The target is a YolD-like protein, and the sequence used here may cover just one domain of it.

Target sequence: MENQSWGTPKIEGRGMVKWQPFASLPEQFIGISEMINDLNKVPKPIVSEDMWEQIERGLIHSMQTHEEILISYYRDGLIHDMYINVQHIEPMLKTIYCTDAFGLNTEFKFDELINMY

The binder is a nanobody (VHH) with this starting sequence: QVQLQESGGGLVQAGGSLRLSCKASGITLPILGMTWYRQAPGKERELVALIYGTSIPDTVDSVKGRFTISRDNVQNTVYLEMNNLKPEDTAVYYCNAELIDGVTEYWGQGTQVTVSS

Co-folded model of the target and the binder:
């Protein structure tokens, strides 16, 4: 009756669409991912004065004690959560230098931070 | 609506001290950071000191150890304590405030500091 296999290599029946070449599957998949991201975009949250004070205290605490903290940041229209260890704060560059959970270097601008847990 | 009012400038002898104040009023969003700049006659405006939040300060090397920046969150006021003043510190000092949105900033009108030799 129906044959619903898609992308399956060996069994004839459904298959590939001739207009979707071969090398374009990754590109098509990327386009879908970008469309889904656009649907999830939100306006930048407003950070209250109390929340900024909490963020500030947490950044300094992590830097002084070398303890991991969980932050939220806004980037490219999306809200992300990440565990970080704060290594250095450079106010002249508005930048917080951190390591992630894998020990890899990462950085944030002050205005990207929106929450701390 | 947002206004920055500098005060505390004046004439002082070399080796003396001054305390500049910059009070922000009409705030509709939290202030992320406040910065002091200065401009001597015939020279470009230069950054002197900044503070993000109340506890992330920095100063440029030429004034390090002599100038201290601090901020009072309750009064939305930033201070620049200037010690051991030198004639080369003579300039108009400007206050700048950057709001938490990372885009909006305001400038004060400036206050004259004159250090006589």
């Amino acid at each position: 009756m129906e044959n619903q296999s898609w992308g399956t290599p060996k069994i004839e029946g459904r298959g590939m669409v001739k207009w979707q070449p071969f090398a374009s599957l990754p590109e098509q998949f990327i386009g879908i991912s970008e469309m889904i991201n656009d649907l999830n975009k939100v306006p930048k949250p407003i950070v209250s004065e109390d929340m900024w004070e909490q963020i500030e205290r947490g950044l300094i605490h992590s830097m002084q004690t070398h303890e991991e903290i969980l932050i939220s940041y806004y980037r490219d229209g999306l809200i992300h959560d990440m565990y970080i260890n704060v290594q250095h704060i450079e106010p002249m560059l508005k930048t917080i230098y951190c390591t992630d959970a894998f020990g890899l270097n990462t950085e944030f601008k002050f205005d990207e931070l929106i929450n701390m847990y | 609506q947002v206004q920055l009012q500098e005060s505390g400038g004046g004439l002082v002898q070399a080796g003396g001290s001054l305390r500049l104040s910059c009070k922000a009023s009409g705030i509709t969003l939290p202030i992320l950071g406040m910065t002091w700049y200065r401009q001597a006659p015939g020279k470009e405006r230069e950054l002197v000191a900044l503070i993000y939040g109340t506890s992330i300060p920095d100063t440029v090397d030429s004034v390090k150890g002599r100038f201290t920046i601090s901020r009072d969150n309750v009064q939305n006021t930033v201070y620049l304590e200037m010690n051991n003043l030198k004639p080369e510190d003579t300039a108009v000092y400007y206050c700048n405030a950057e709001l938490i949105d990372g885009v909006t900033e305001y400038w004060g009108q400036g206050t004259q500091v004159t250090v006589s030799s």

The site spans a target loop (K44 to S48), the helix that follows (E49, W52, E53, E56, L59, I60), a stretch from I89 to K94, and F110, D111 and I114. Numbering runs sequentially along each chain and follows no antibody scheme. All structures and binding effects are computed estimates, with no experimental test behind them. Each variant is built on, and compared with, the best design so far, called the baseline.

## Variant 1: Y52H, G53Q, D58K

Would you keep or drop the variant combining Y52H, G53Q and D58K in CDR2?

Result: Drop it; predicted binding suffers badly. In the baseline, binder Y52 rests against target P91, K94 and F110, binder G53 grazes target W52 and E56, and binder D58 lies on target P91 and M92, near E90. The variant cannot be placed reliably on the target, and no single swap can be blamed.

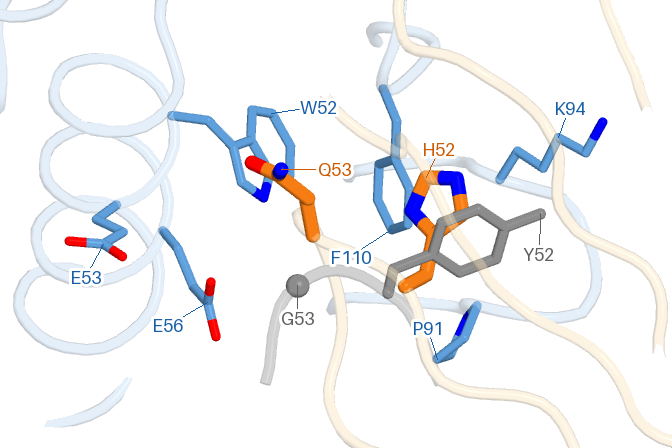
G53Q and Y52H are overlaid on the baseline pose near target W52, E56 and F110, with old side chains gray, new ones orange and target residues blue. In every panel, a dashed line is a polar contact in that particular model; the text follows the consensus of the predictions, so the two can differ.

## Variant 2: L50K, D58W, E98V

Should L50K and D58W in CDR2, with E98V in CDR3, go into the affinity-maturation round?

Result: No; they are predicted to undermine binding severely. Binder L50 and D58 both cover target P91 and M92, while binder E98 forms a salt bridge with target K94. Valine cannot make that bridge, but with three swaps and no dependable pose, the cause stays open.

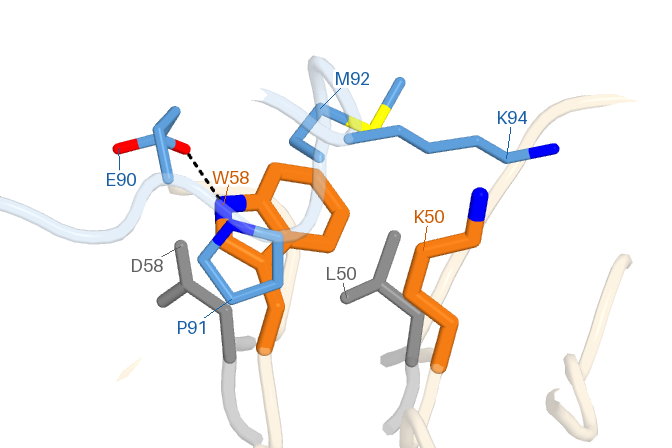
D58W and L50K appear with target E90, P91, M92 and K94.

## Variant 3: D58E

Is D58E alone worth pursuing for binding?

Result: No, it is expected to bind worse. The swap keeps the negative charge near target E90 and adds one methylene. The longer acid may fit less well against target P91 and M92, though the modeled pose is too uncertain to confirm this.

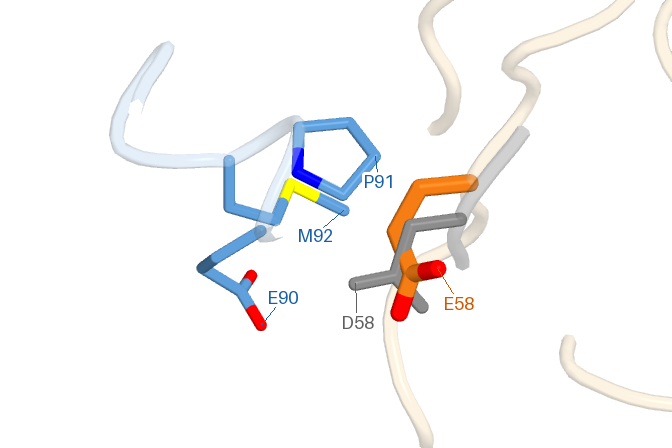
D58E is shown beside target E90, P91 and M92.

## Variant 4: Y52E

Any binding penalty from Y52E in CDR2?

Result: Yes, a heavy predicted penalty. Tyrosine offers a broad ring to target P91, F110 and the long side chain of K94. No reliable pose emerges with glutamate, which plausibly leaves this largely nonpolar patch poorly covered and is costly to pull out of water.

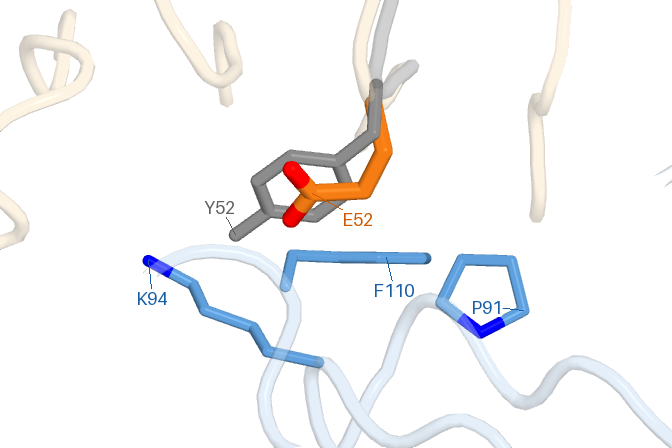
Y52E is shown with target P91, K94 and F110.

## Variant 5: Y52R

Which tag fits Y52R: better, worse or tie?

Result: Worse, by a wide predicted margin. Arginine would bring a positive charge toward target K94, and again the binder has no trustworthy placement. Since both charges fail here, the likelier common cause is loss of the tyrosine ring's packing.

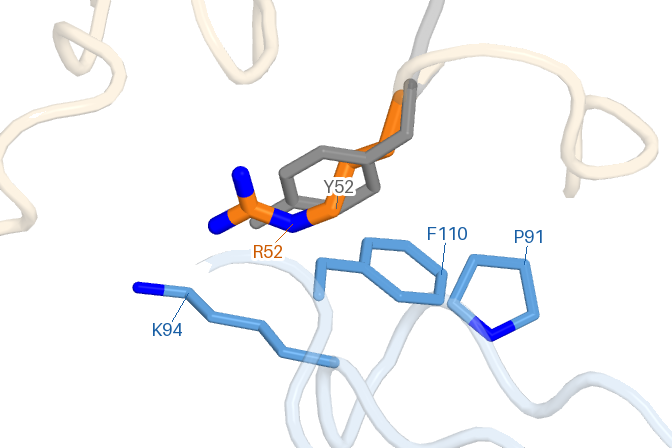
Y52R is overlaid on the baseline pose beside target P91, K94 and F110.

## Variant 6: I100Q

Would I100Q in CDR3 hurt the binder's grip on the target?

Result: No, it is predicted to improve it. Binder I100 lies against target V47 and W52. Glutamine gives up W52, touches target I46 and V47, and makes hydrogen bonds involving backbone atoms with target K44 and V47. An amide probably suits this loop because main-chain groups are available as partners. Binder L29 also gains contact with target I46, and binder S55 settles against target E56. I100Q joins the baseline.

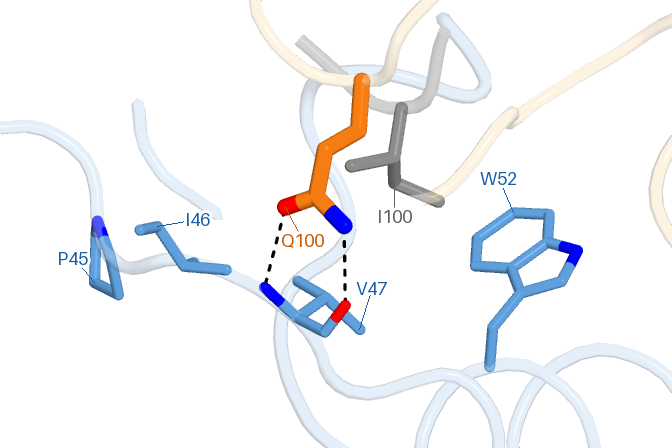
I100Q appears with target P45, I46, V47 and W52.

## Variant 7: T54K

Would you keep the CDR2 swap T54K or drop it?

Result: Drop it; modeled binding suffers. Lysine retains threonine's backbone hydrogen bond to target E56 and adds packing and a salt bridge with target E53. However, binder S55 stops packing against target E56. A surface salt bridge competes with water, so it may repay too little to cover that disturbance.

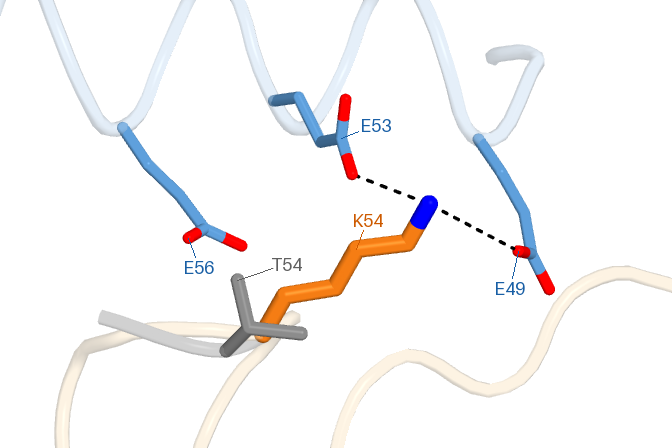
T54K is shown near target E49, E53 and E56.

## Variant 8: L50F, S55L, D58G

Should the CDR2 swaps L50F, S55L and D58G go forward into affinity maturation?

Result: No; computed binding falls sharply. Binder S55 hydrogen-bonds to target E56 through both backbone and side chain, and leucine lacks the hydroxyl. The other two swaps reshape the surface facing target P91 and M92. Without a credible pose, their effects cannot be separated.

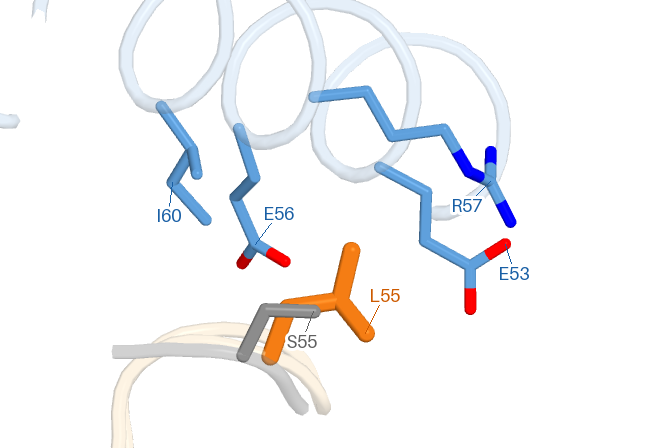
S55L appears with target E53, E56, R57 and I60.

## Variant 9: E98T

Is E98T in CDR3 worth pursuing for binding?

Result: No, it is predicted to bind worse. Short, neutral threonine loses the salt bridge to target K94 and finds no lasting contact in its place. Binder S55 and I56 also lose their packing against target E56. The missing charge pair is a likely cause.

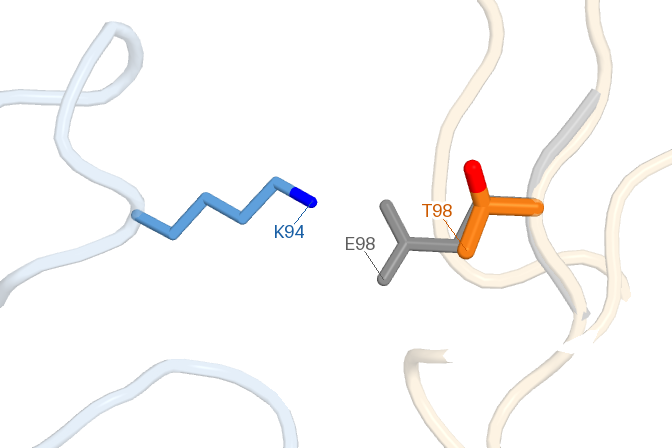
E98T is shown with target K94.

## Variant 10: L29I, P30V, T59S

Any binding penalty from L29I and P30V in CDR1, together with T59S in CDR2?

Result: None; the prediction is a bonus. Binder P30 only brushes target V47 and E49, whereas valine sits against target S48 and E49. Binder position 29 loses its contact with target I46, and binder position 59 still just skims target M92.

Elsewhere, binder N73 gains a hydrogen bond to target E49, while binder S55 loses its packing on target E56. Binder Q100 gives up its contact with target I46 and its bond to the V47 backbone. Closer contact around target E49 may outweigh these losses, but no swap is tested alone. All three join the baseline.

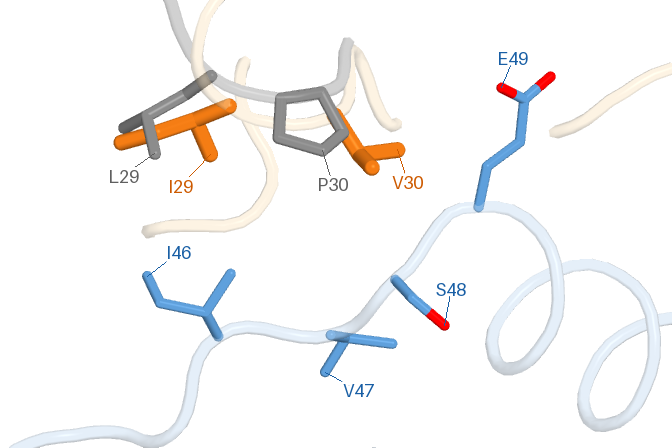
P30V and L29I appear along target I46, V47, S48 and E49.

## Variant 11: E98L

How would you tag E98L in CDR3: better, worse or tie?

Result: Worse, as modeled. In this baseline, binder E98 both leans on target K94 and pairs with its charge, while leucine hardly reaches it. A polar and a nonpolar neutral replacement both fall short, suggesting that the negative charge matters.

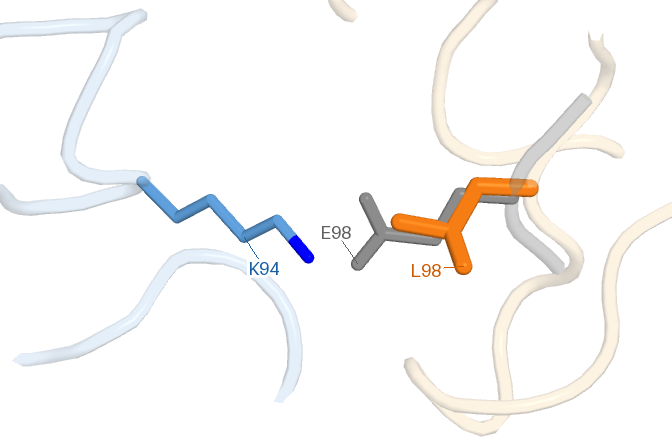
E98L is shown beside target K94.

## Variant 12: I56F

Would I56F in CDR2 loosen the binder's grip?

Result: No, it is predicted to tighten it greatly. Isoleucine contacts target E56, P91 and F110. Phenylalanine keeps E56 and F110, leaves P91, and reaches target L59, I60 and I89. The larger ring seems to fill a hydrophobic pocket between helix and strand that isoleucine occupies only partly. I56F joins the baseline.

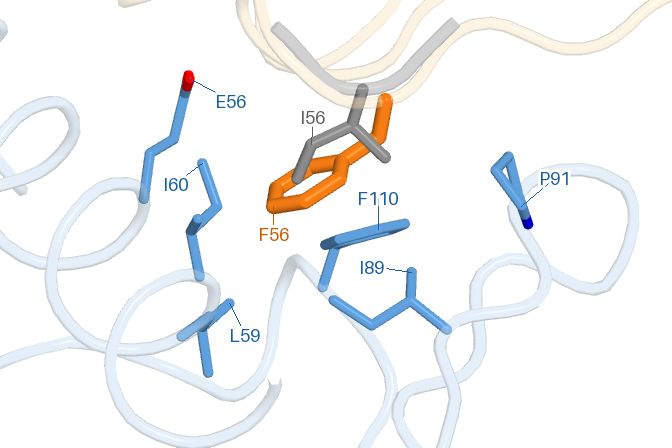
I56F appears among target E56, L59, I60, I89, P91 and F110.

## Variant 13: L50V

Would you keep L50V in CDR2 or drop it?

Result: Either way; predicted binding hardly shifts. Valine, like leucine, rests on target P91 and M92, and binder V60 picks up a contact with target M92. The smaller side chain apparently covers this patch well enough. The baseline retains L50.

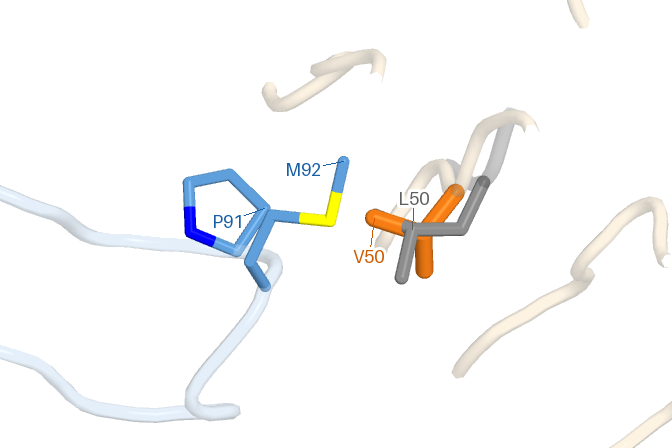
L50V is shown with target P91 and M92.

## Variant 14: F56Y

Should F56Y in CDR2 go into the affinity-maturation round?

Result: No; it is expected to undermine binding. Tyrosine keeps most of the ring's contacts, trades target L59 for P91, and hydrogen-bonds to the backbone of target E56. Meanwhile, binder T54 and S55 each lose a hydrogen bond to that glutamate. Accommodating a hydroxyl in this greasy pocket probably shifts the loop, costing more than the new bond earns.

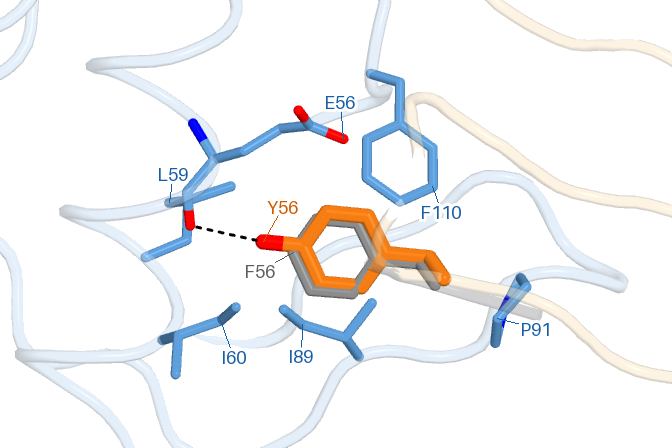
F56Y appears among target E56, L59, I60, I89, P91 and F110.

## Variant 15: L50R

Is L50R in CDR2 worth pursuing?

Result: Not for binding, which is predicted to stay about the same. Arginine replaces leucine's packing on target P91 and M92 with hydrogen bonds to their backbones, and lies against the similarly charged target K94. Binder S55 gains contact with target I60, and binder Q100 regains its bond to the target V47 backbone. Repulsion and lost packing may cancel these gains. L50 stays in the baseline.

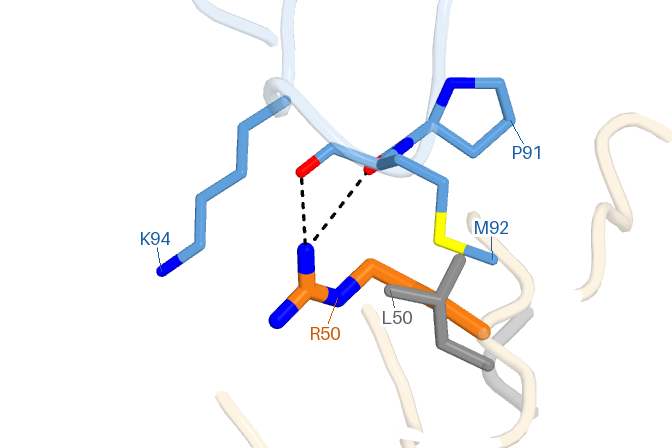
L50R is shown beside target P91, M92 and K94.

## Variant 16: Y52R, S55G, S59G

Any binding penalty from combining Y52R, S55G and S59G in CDR2?

Result: Yes, a large computed penalty. The swaps remove the ring facing target P91, K94 and F110, a hydroxyl bonded to target E56, and a side chain at the fringe of target M92. No dependable pose emerges. Y52R is very damaging alone in variant 5, so it could suffice here, while the glycines' share is unknown.

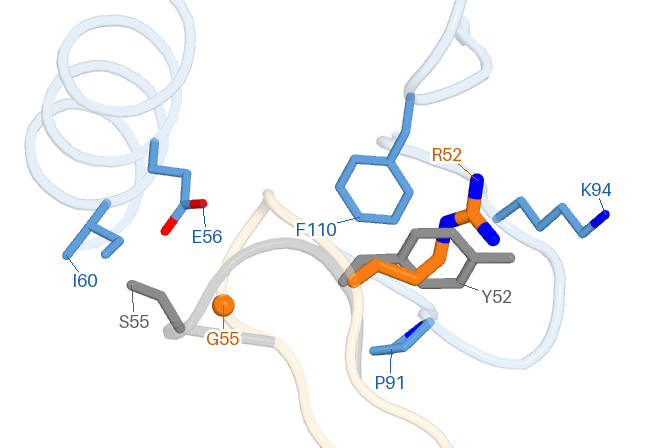
Y52R and S55G are overlaid on the baseline pose near target E56, P91, K94 and F110.

## The resulting design

The best design carries L29I, P30V, I56F, T59S and I100Q. It is predicted to bind far better than the start, and its interface is modeled with confidence.

Final sequence: QVQLQESGGGLVQAGGSLRLSCKASGITIVILGMTWYRQAPGKERELVALIYGTSFPDSVDSVKGRFTISRDNVQNTVYLEMNNLKPEDTAVYYCNAELQDGVTEYWGQGTQVTVSS

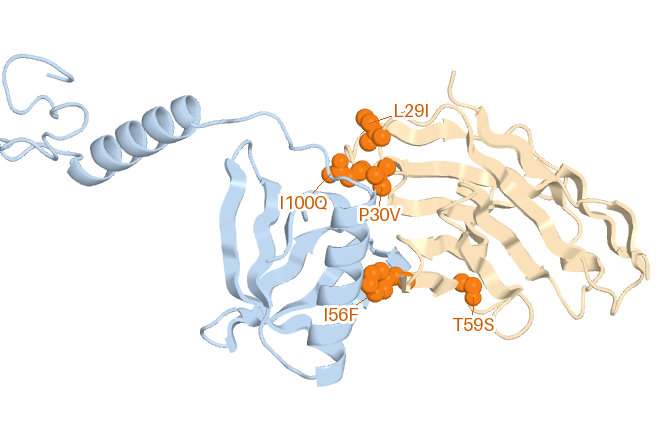
The final complex shows the target in pale blue and the binder in pale orange, with side chains that differ from the start as orange spheres.

## What this target wants

The predictions favor two aromatic anchors in CDR2: binder Y52 against target P91, K94 and F110, and binder F56 among target L59, I60, I89 and F110. Between them, the small hydroxyl residues T54 and S55 of the binder hydrogen-bond to target E56.

In CDR3, they favor an acid at binder 98 to pair with target K94, and glutamine at binder 100 for the loop around target K44 and V47. Binder V30 fits against target S48 and E49, although its benefit is seen only alongside two other swaps. Binder 50 is more permissive, accepting leucine, valine or arginine about equally.

On the binder, the predictions argue against a charge at 52, a ring hydroxyl at 56, lysine at 54, a longer acid at 58 and neutral replacements at 98. A new salt bridge or hydrogen bond is best judged together with the neighboring contacts it displaces.